# Designing a minibinder for an Actinomycetota methyltransferase domain

The target is a methyltransferase type 11 domain-containing protein from Actinomycetota.

Target sequence: MYAMDYPGGAFDVVHAHQVLQHLADPVGALREMRRVCRPGGIVAVRDADFAAMAWYPRSPGMAEWLSVYRRVARSVGGEPDAGRRLVCWAGQAGFSDITATASAWCFATPAERLWWSRTWGDRMVDSAVARHAVAGGHADEATLRRLRDAWYAWAEAEDGWFGIIHGEIVCRAPTP

Starting binder sequence: SDEDEELYEELLEIFKMYSTRSLEALKKVLKILKKYNEALIKSGEKKNEAEKDKVVVKIHLEVIDEVLEEKKEEEQQ

Predicted complex (target, then binder):
Amino acid sequence: MYAMDYPGGAFDVVHAHQVLQHLADPVGALREMRRVCRPGGIVAVRDADFAAMAWYPRSPGMAEWLSVYRRVARSVGGEPDAGRRLVCWAGQAGFSDITATASAWCFATPAERLWWSRTWGDRMVDSAVARHAVAGGHADEATLRRLRDAWYAWAEAEDGWFGIIHGEIVCRAPTP
Amino acid sequence: SDEDEELYEELLEIFKMYSTRSLEALKKVLKILKKYNEALIKSGEKKNEAEKDKVVVKIHLEVIDEVLEEKKEEEQQ
């Protein structure tokens, strides 16, 4: 059976985290979220902004990792820098009442650094992202191993710190 | 595909940071977007983007279901 559309105005609050950065048509998605949100209701979105990543200590390898990741993400239709784009996308989707904020995830304890390094570093060698990076010409295998090692070195730094900013918007659906 | 596996693995780790409540709420918007992309494909409007986004949304839903199941098992232990 063909799936039914949701009726307009069905929801008081519609929110998405970590979604729009991966979509080929984030504006279309926002427009649909606006449509199903009741007049005067809330549409809230939060997405990462990879170009705004920061870390200590300095790591040329992590800087190169970030460049490779952002190229791969775009090659598959995503926008890794989505956080800074949310206001623009919401305006294009027809919202005029847009409140923008930003927040950060922070990783500094040994457990946090280990987890974060696995999230990004472990996959440089033994994963689908590694195969795609090589097949797409974004990095060779030796480079990917060096990028993984840079993450491991960062995770072992006792004074290591990492921050990633997320852009956030809260939009009110228009009232007639 | 390798792009699909990459997204799945990334989201799996990221969504572990989210509460059950947040993940359940996120499923609601993803189901909305699932039906939206299905309708676009049927109509032919923005078909290329809608086909890609249908897969992205499906992967998000699959990951959330796995994370929610893992959280349920941990609570029972």
């Amino acid at each position: 059976m063909y799936a039914m559309d949701y009726p307009g105005g069905a929801f008081d609050v519609v929110h998405a985290h970590q979604v729009l950065q991966h979509l080929a048509d984030p504006v279309g998605a926002l427009r649909e979220m606006r449509r199903v949100c009741r007049p005067g209701g809330i549409v809230a979105v939060r997405d990462a902004d990879f170009a705004a990543m920061a870390w200590y200590p300095r790591s040329p390898g992590m800087a190169e990792w970030l460049s490779v990741y952002r190229r791969v993400a775009r090659s598959v239709g995503g926008e890794p820098d989505a956080g800074r784009r949310l206001v623009c996308w919401a305006g294009q989707a027809g919202f005029s009442d847009i409140t923008a904020t930003a927040s950060a995830w922070c990783f500094a304890t040994p457990a946090e650094r280990l987890w974060w390094s696995r999230t990004w570093g472990d996959r440089m060698v033994d994963s689908a992202v590694a195969r795609h990076a090589v097949a797409g010409g974004h990095a060779d295998e030796a480079t990917l191993r060096r990028l993984r090692d840079a993450w491991y070195a960062w995770a072992e730094a006792e004074d290591g710190w990492f921050g990633i900013i997320h852009g956030e918007i809260v939009c009110r659906a228009p009232t007639p | 595909s390798d792009e699909d596996e990459e997204l799945y693995e990334e989201l799996l780790e990221i969504f572990k940071m989210y509460s059950t409540r947040s993940l359940e709420a996120l499923k609601k918007v993803l189901k909305i977007l699932k039906k939206y992309n299905e309708a676009l494909i049927k109509s032919g409007e923005k078909k290329n983007e809608a086909e890609k986004d249908k897969v992205v949304v499906k992967i998000h839903l699959e990951v959330i279901d796995e994370v929610l199941e893992e959280k349920k098992e941990e609570e029972q232990q």

All structures and outcomes here are computed rather than measured, with each change judged by how a model rates the predicted interface.

## The binder's first helix

What does Glu5→Arg do in the binder's first helix?

Result: The modelled interaction gets weaker. Neither side chain holds a steady contact with the target, so direct contacts don't explain the loss. The new positive charge may be unwelcome near target Arg131. The starting design remains the running best.

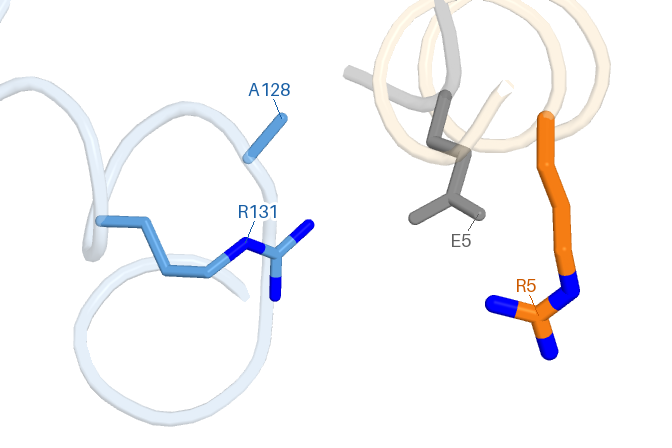
Glu5→Arg with target Ala128 and Arg131; in the close-ups, old side chains are gray, new ones orange and target residues blue. Throughout, dashed lines are the polar contacts of just the one model drawn; the discussion ignores those that don't recur across predictions.

How does the same helix respond to Glu6→Ile with Ile14→Asp?

Result: The pair is predicted to be advantageous, and this mutant becomes the running best. Glu6 touched target Val129, while Ile6 also reaches Ala128 and His132, plausibly a better match for a largely nonpolar patch. Asp14 gives up isoleucine's contacts with target Trp105 and Trp116 and only grazes Gln18. Neither change is tested alone, so the credit cannot be divided.

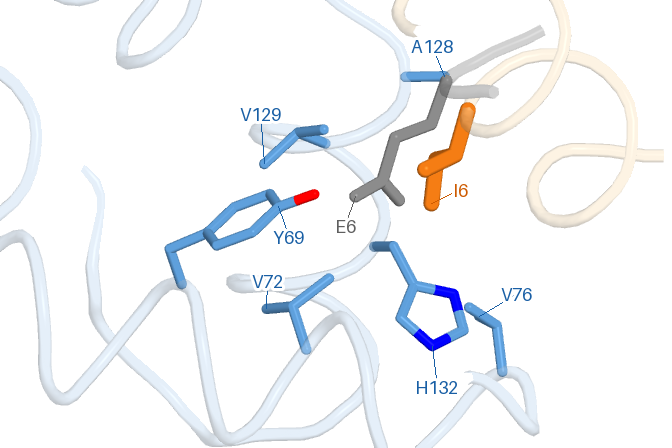
Glu6→Ile with target residues including Ala128, Val129 and His132.

What if the binder next takes Ile6→Leu and Glu9→Asp?

Result: This mutant comes out behind in the prediction. Leu6 keeps target Ala128 and Val129 but trades His132 for Val76. Position 9 only skims the target with either acid. Isoleucine's shape may fit better, or aspartate, a poorer helix former, may be the cost.

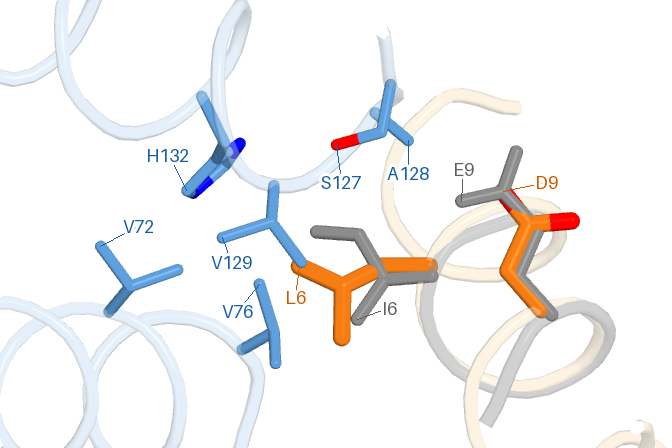
Ile6→Leu and Glu9→Asp with target residues including Val76, Ala128, Val129 and His132.

## Across the three helices and a connecting loop

What follows from Glu13→Asp in the binder's first helix and Val56→Ser in its third?

Result: The pair is predicted to be tolerated, with no gain, and is not kept. Glu13 brushed target Trp115 and Arg123, whereas Asp13 rests on the former and forms a salt bridge with the latter. Ser56 swaps valine's packing against target His22 and Leu23 for a hydrogen bond to the His22 backbone. Gains and losses may cancel.

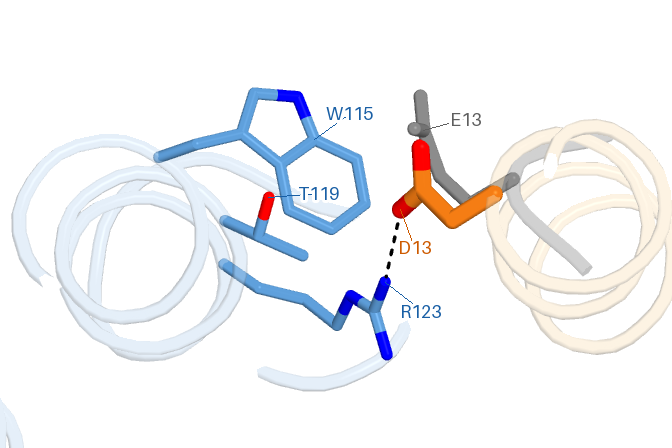
Glu13→Asp with target Trp115, Thr119 and Arg123.

What about Ser19→Leu, in the loop after the binder's first helix?

Result: The change is predicted to be severely damaging, and the model can no longer place the binder reliably. Ser19 had no steady target contact, so the cause may lie within the binder. A small polar residue can support a turn in ways leucine cannot.

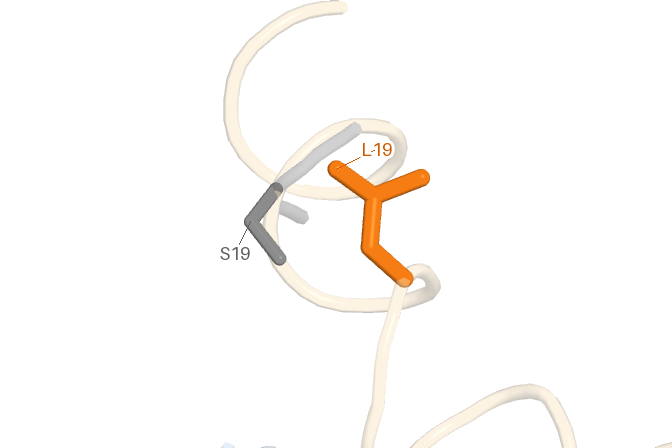
Ser19→Leu, laid onto the earlier design's pose, with no target residue close enough to draw.

How does Val29→Thr fare in the binder's second helix?

Result: The modelled interaction gets stronger, making this mutant the running best. Threonine is about valine's size and keeps its contacts with target Val14, His15 and Met33. It adds a hydrogen bond to the backbone of His15, in a target strand, which probably explains the gain. Elsewhere, binder Asp14 now hydrogen-bonds to target Gln18.

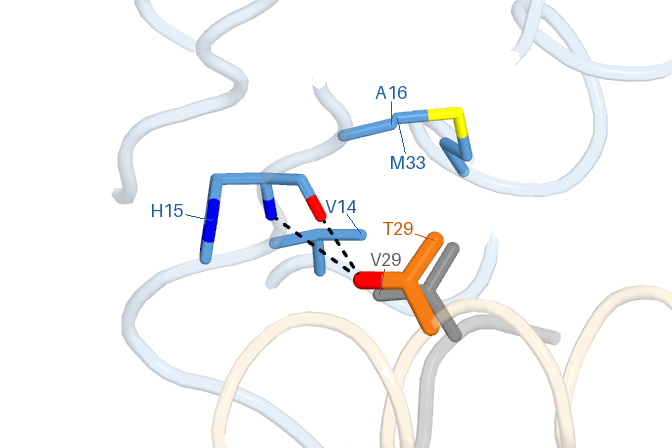
Val29→Thr with target Val14, His15, Ala16 and Met33.

Farther along that helix, what does Ala39→Arg bring?

Result: The prediction is essentially unchanged, and alanine stays. Ala39 had no steady contact, while arginine forms salt bridges with target Asp5 and Glu32. It also sits near the positive target Arg35, and binder Glu10 loses its hydrogen bond to target Gln21. These costs may offset the new pairings.

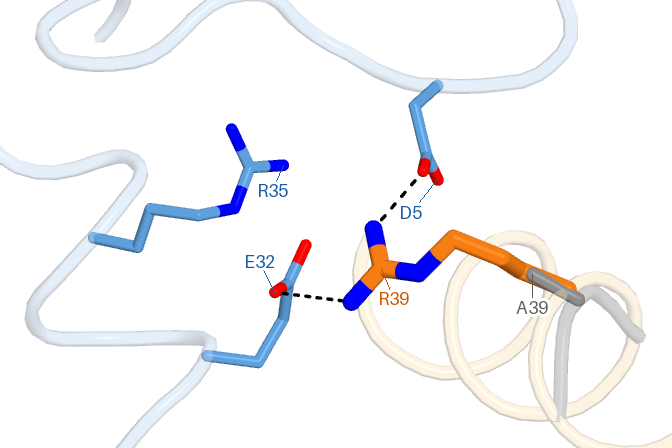
Ala39→Arg with target Asp5, Glu32 and Arg35.

## The first helix and the binder's other contact surfaces

What happens with Glu10→Gln and Phe15→Tyr, both in the binder's first helix?

Result: Together they are expected to hurt. Glu10 hydrogen-bonded to target Gln21 and Tyr69, and glutamine keeps only the Tyr69 bond. Phe15 lay against target Gln18, but tyrosine only grazes it and its neighbors. Either the lost charge or the added hydroxyl could be responsible.

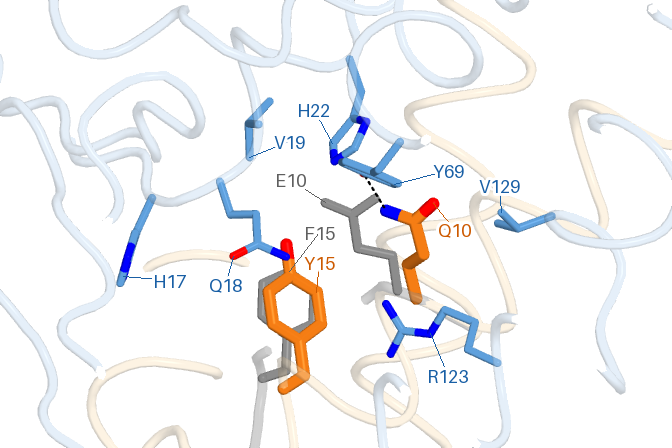
Glu10→Gln and Phe15→Tyr with target residues including Gln18, Val19 and Tyr69.

What does Glu3→Gly do near the start of the binder?

Result: The modelled interaction holds about level, and the change is not kept. Glu3 leaned on target Val76, which glycine hardly reaches. That contact appears dispensable.

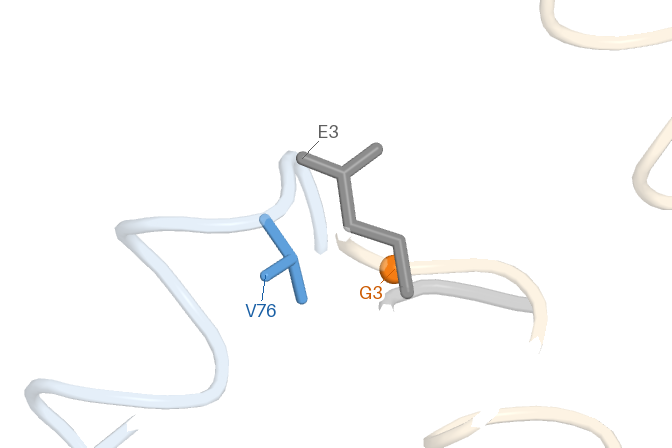
Glu3→Gly with target Val76.

What if Glu10→Gln is paired with Leu26→Thr in the binder's second helix?

Result: This mutant comes out even in the prediction and is set aside. Gln10 again loses target Gln21 and keeps Tyr69, but now also hydrogen-bonds to Arg123 and touches Trp120. Leu26 lay against target Ala16 and His17; threonine keeps Ala16 and bonds to the His17 backbone. Glutamine can thus be accommodated, which casts some suspicion on Tyr15 in the earlier pair.

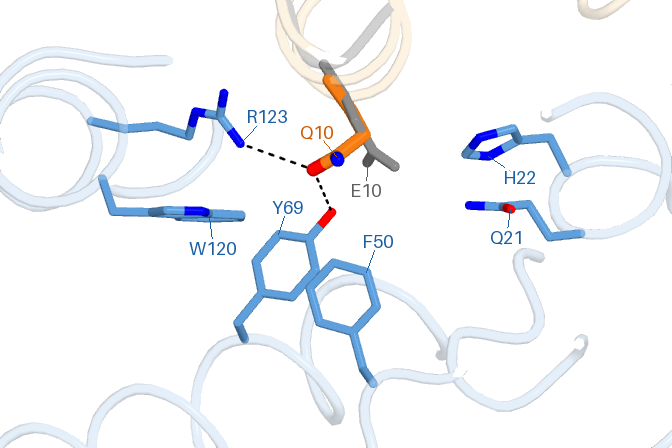
Glu10→Gln with target residues including Gln21, Tyr69, Trp120 and Arg123.

How does the binder's first helix take Leu7→Ile?

Result: It is predicted to be tolerated, without benefit, so leucine stays. Both side chains sit against target His22, which seems to accept either nonpolar shape.

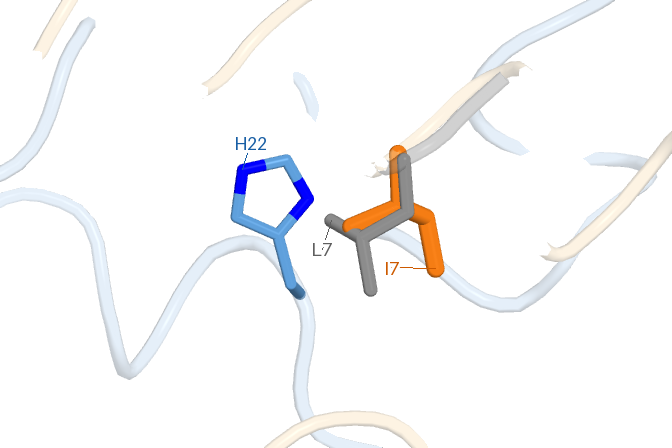
Leu7→Ile with target His22.

What comes of Glu10→Asp together with Leu33→Pro in the binder's second helix?

Result: The pair is expected to hurt badly, leaving no trustworthy model of the complex. Glu10 had bonded to target Gln21 and Tyr69, and Leu33 had rested on target Ala29. Proline lacks the backbone NH that a helix needs and is the likelier culprit, though aspartate's shorter reach could contribute.

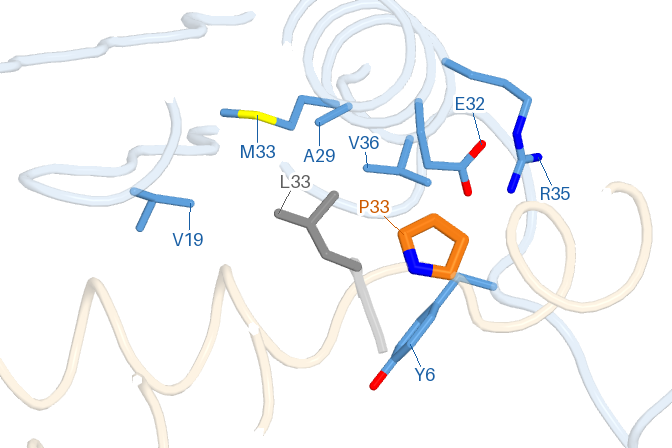
Leu33→Pro, laid onto the earlier design's pose, with target residues including Ala29, Glu32 and Met33.

And if the binder combines Glu3→Ala with Leu26→Thr?

Result: The prediction hardly moves, and neither change is kept. Alanine preserves the contact with target Val76. Thr26 again bonds to the target His17 backbone, while binder Thr29 shifts its packing from target His15 to Ala16. An extra backbone hydrogen bond need not bring a net gain.

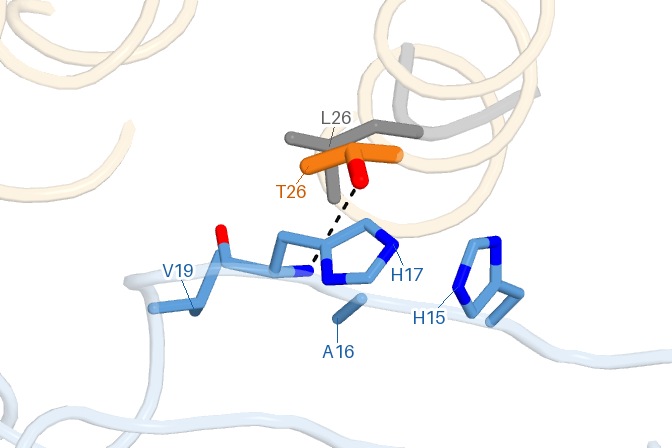
Leu26→Thr with target His15, Ala16, His17 and Val19.

What does Leu7→Ile do alongside Val57→Ile in the binder's third helix?

Result: The modelled interaction is much the same, so the running best stands. Ile7 meets target His22 as leucine did. Position 57 only brushes target Leu23 with either residue, so the extra carbon seems to find little to do.

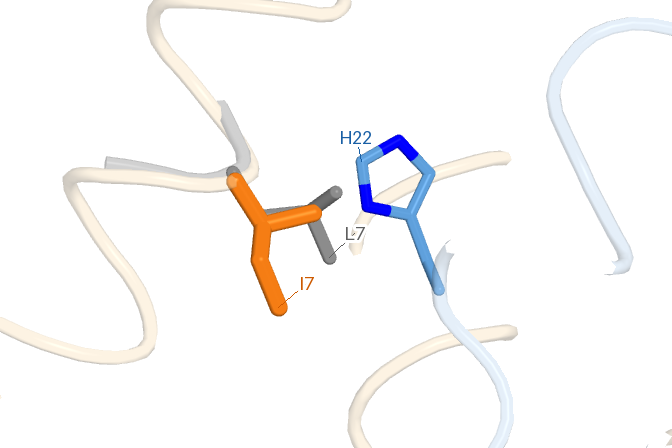
Leu7→Ile with target His22.

How do Glu10→Lys and Glu38→Asp, in the binder's first and second helices, fare?

Result: The mutant falls behind in the prediction. Lys10 loses the hydrogen bonds to target Gln21 and Tyr69, though it still touches Tyr69. It bonds instead to target Gln18, which binder Asp14 lets go. Position 38 has no steady contact either way, so the charge reversal near target Arg123 is the more probable cause.

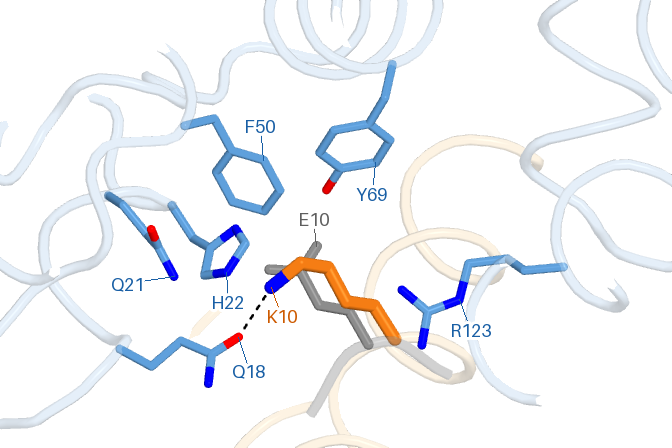
Glu10→Lys with target residues including Gln18, Gln21, Tyr69 and Arg123.

What about Leu30→Phe with Ala39→Asn in the binder's second helix?

Result: The modelled interaction gets much weaker. Phe30 contacts target Val19 as leucine did, and Asn39 adds a hydrogen bond to target Asp5. Elsewhere, binder Asp2, Glu10 and Asp14 lose their links to target Arg131, Gln21 and Gln18, respectively. Since position 39 accepted arginine, crowding by the phenyl ring is a reasonable but unproven explanation.

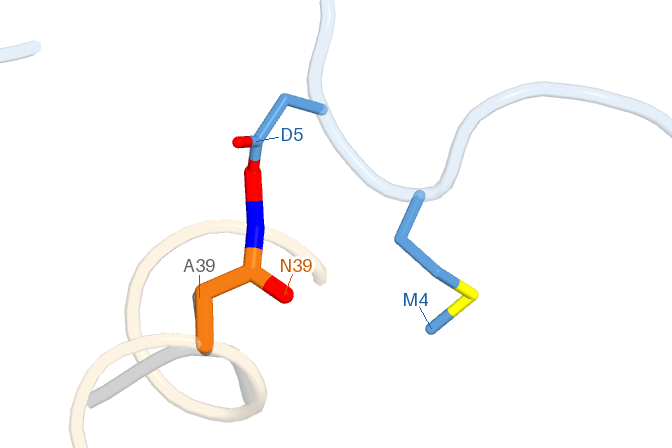
Ala39→Asn with target Met4 and Asp5.

## What this target wants

The overall best design carries Glu6→Ile, Ile14→Asp and Val29→Thr. It comes out far ahead of the start in the prediction, with a confidently modelled interface.

Final binder sequence: SDEDEILYEELLEDFKMYSTRSLEALKKTLKILKKYNEALIKSGEKKNEAEKDKVVVKIHLEVIDEVLEEKKEEEQQ

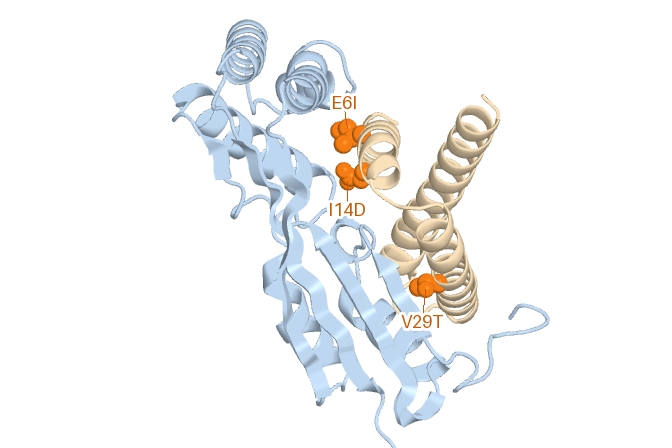
The final complex, with the target pale blue, the binder pale orange and side chains that differ from the start as orange spheres.

In the binder's first helix, the predictions favor nonpolar Ile6 against target Ala128, Val129 and His132, together with Asp14 by target Gln18. Binder position 10 suits a long hydrogen-bonding side chain facing target Tyr69, either glutamate or, in one setting, glutamine. In the second helix, they favor Thr29, which combines close packing with a bond to the target His15 backbone, and retaining Leu30 and Leu33 against target Val19 and Ala29.

Binder Tyr18, Ile32, Tyr36, Asp53 and His60 also carry the modelled interface but were never varied. Positions 3, 7 and 26 appear more forgiving, and new salt bridges from 13 or 39 bring no net predicted gain.

The predictions argue against leucine at binder position 19 and arginine at 5. From paired changes, they also caution against proline at 33, phenylalanine at 30, lysine at 10 and tyrosine at 15.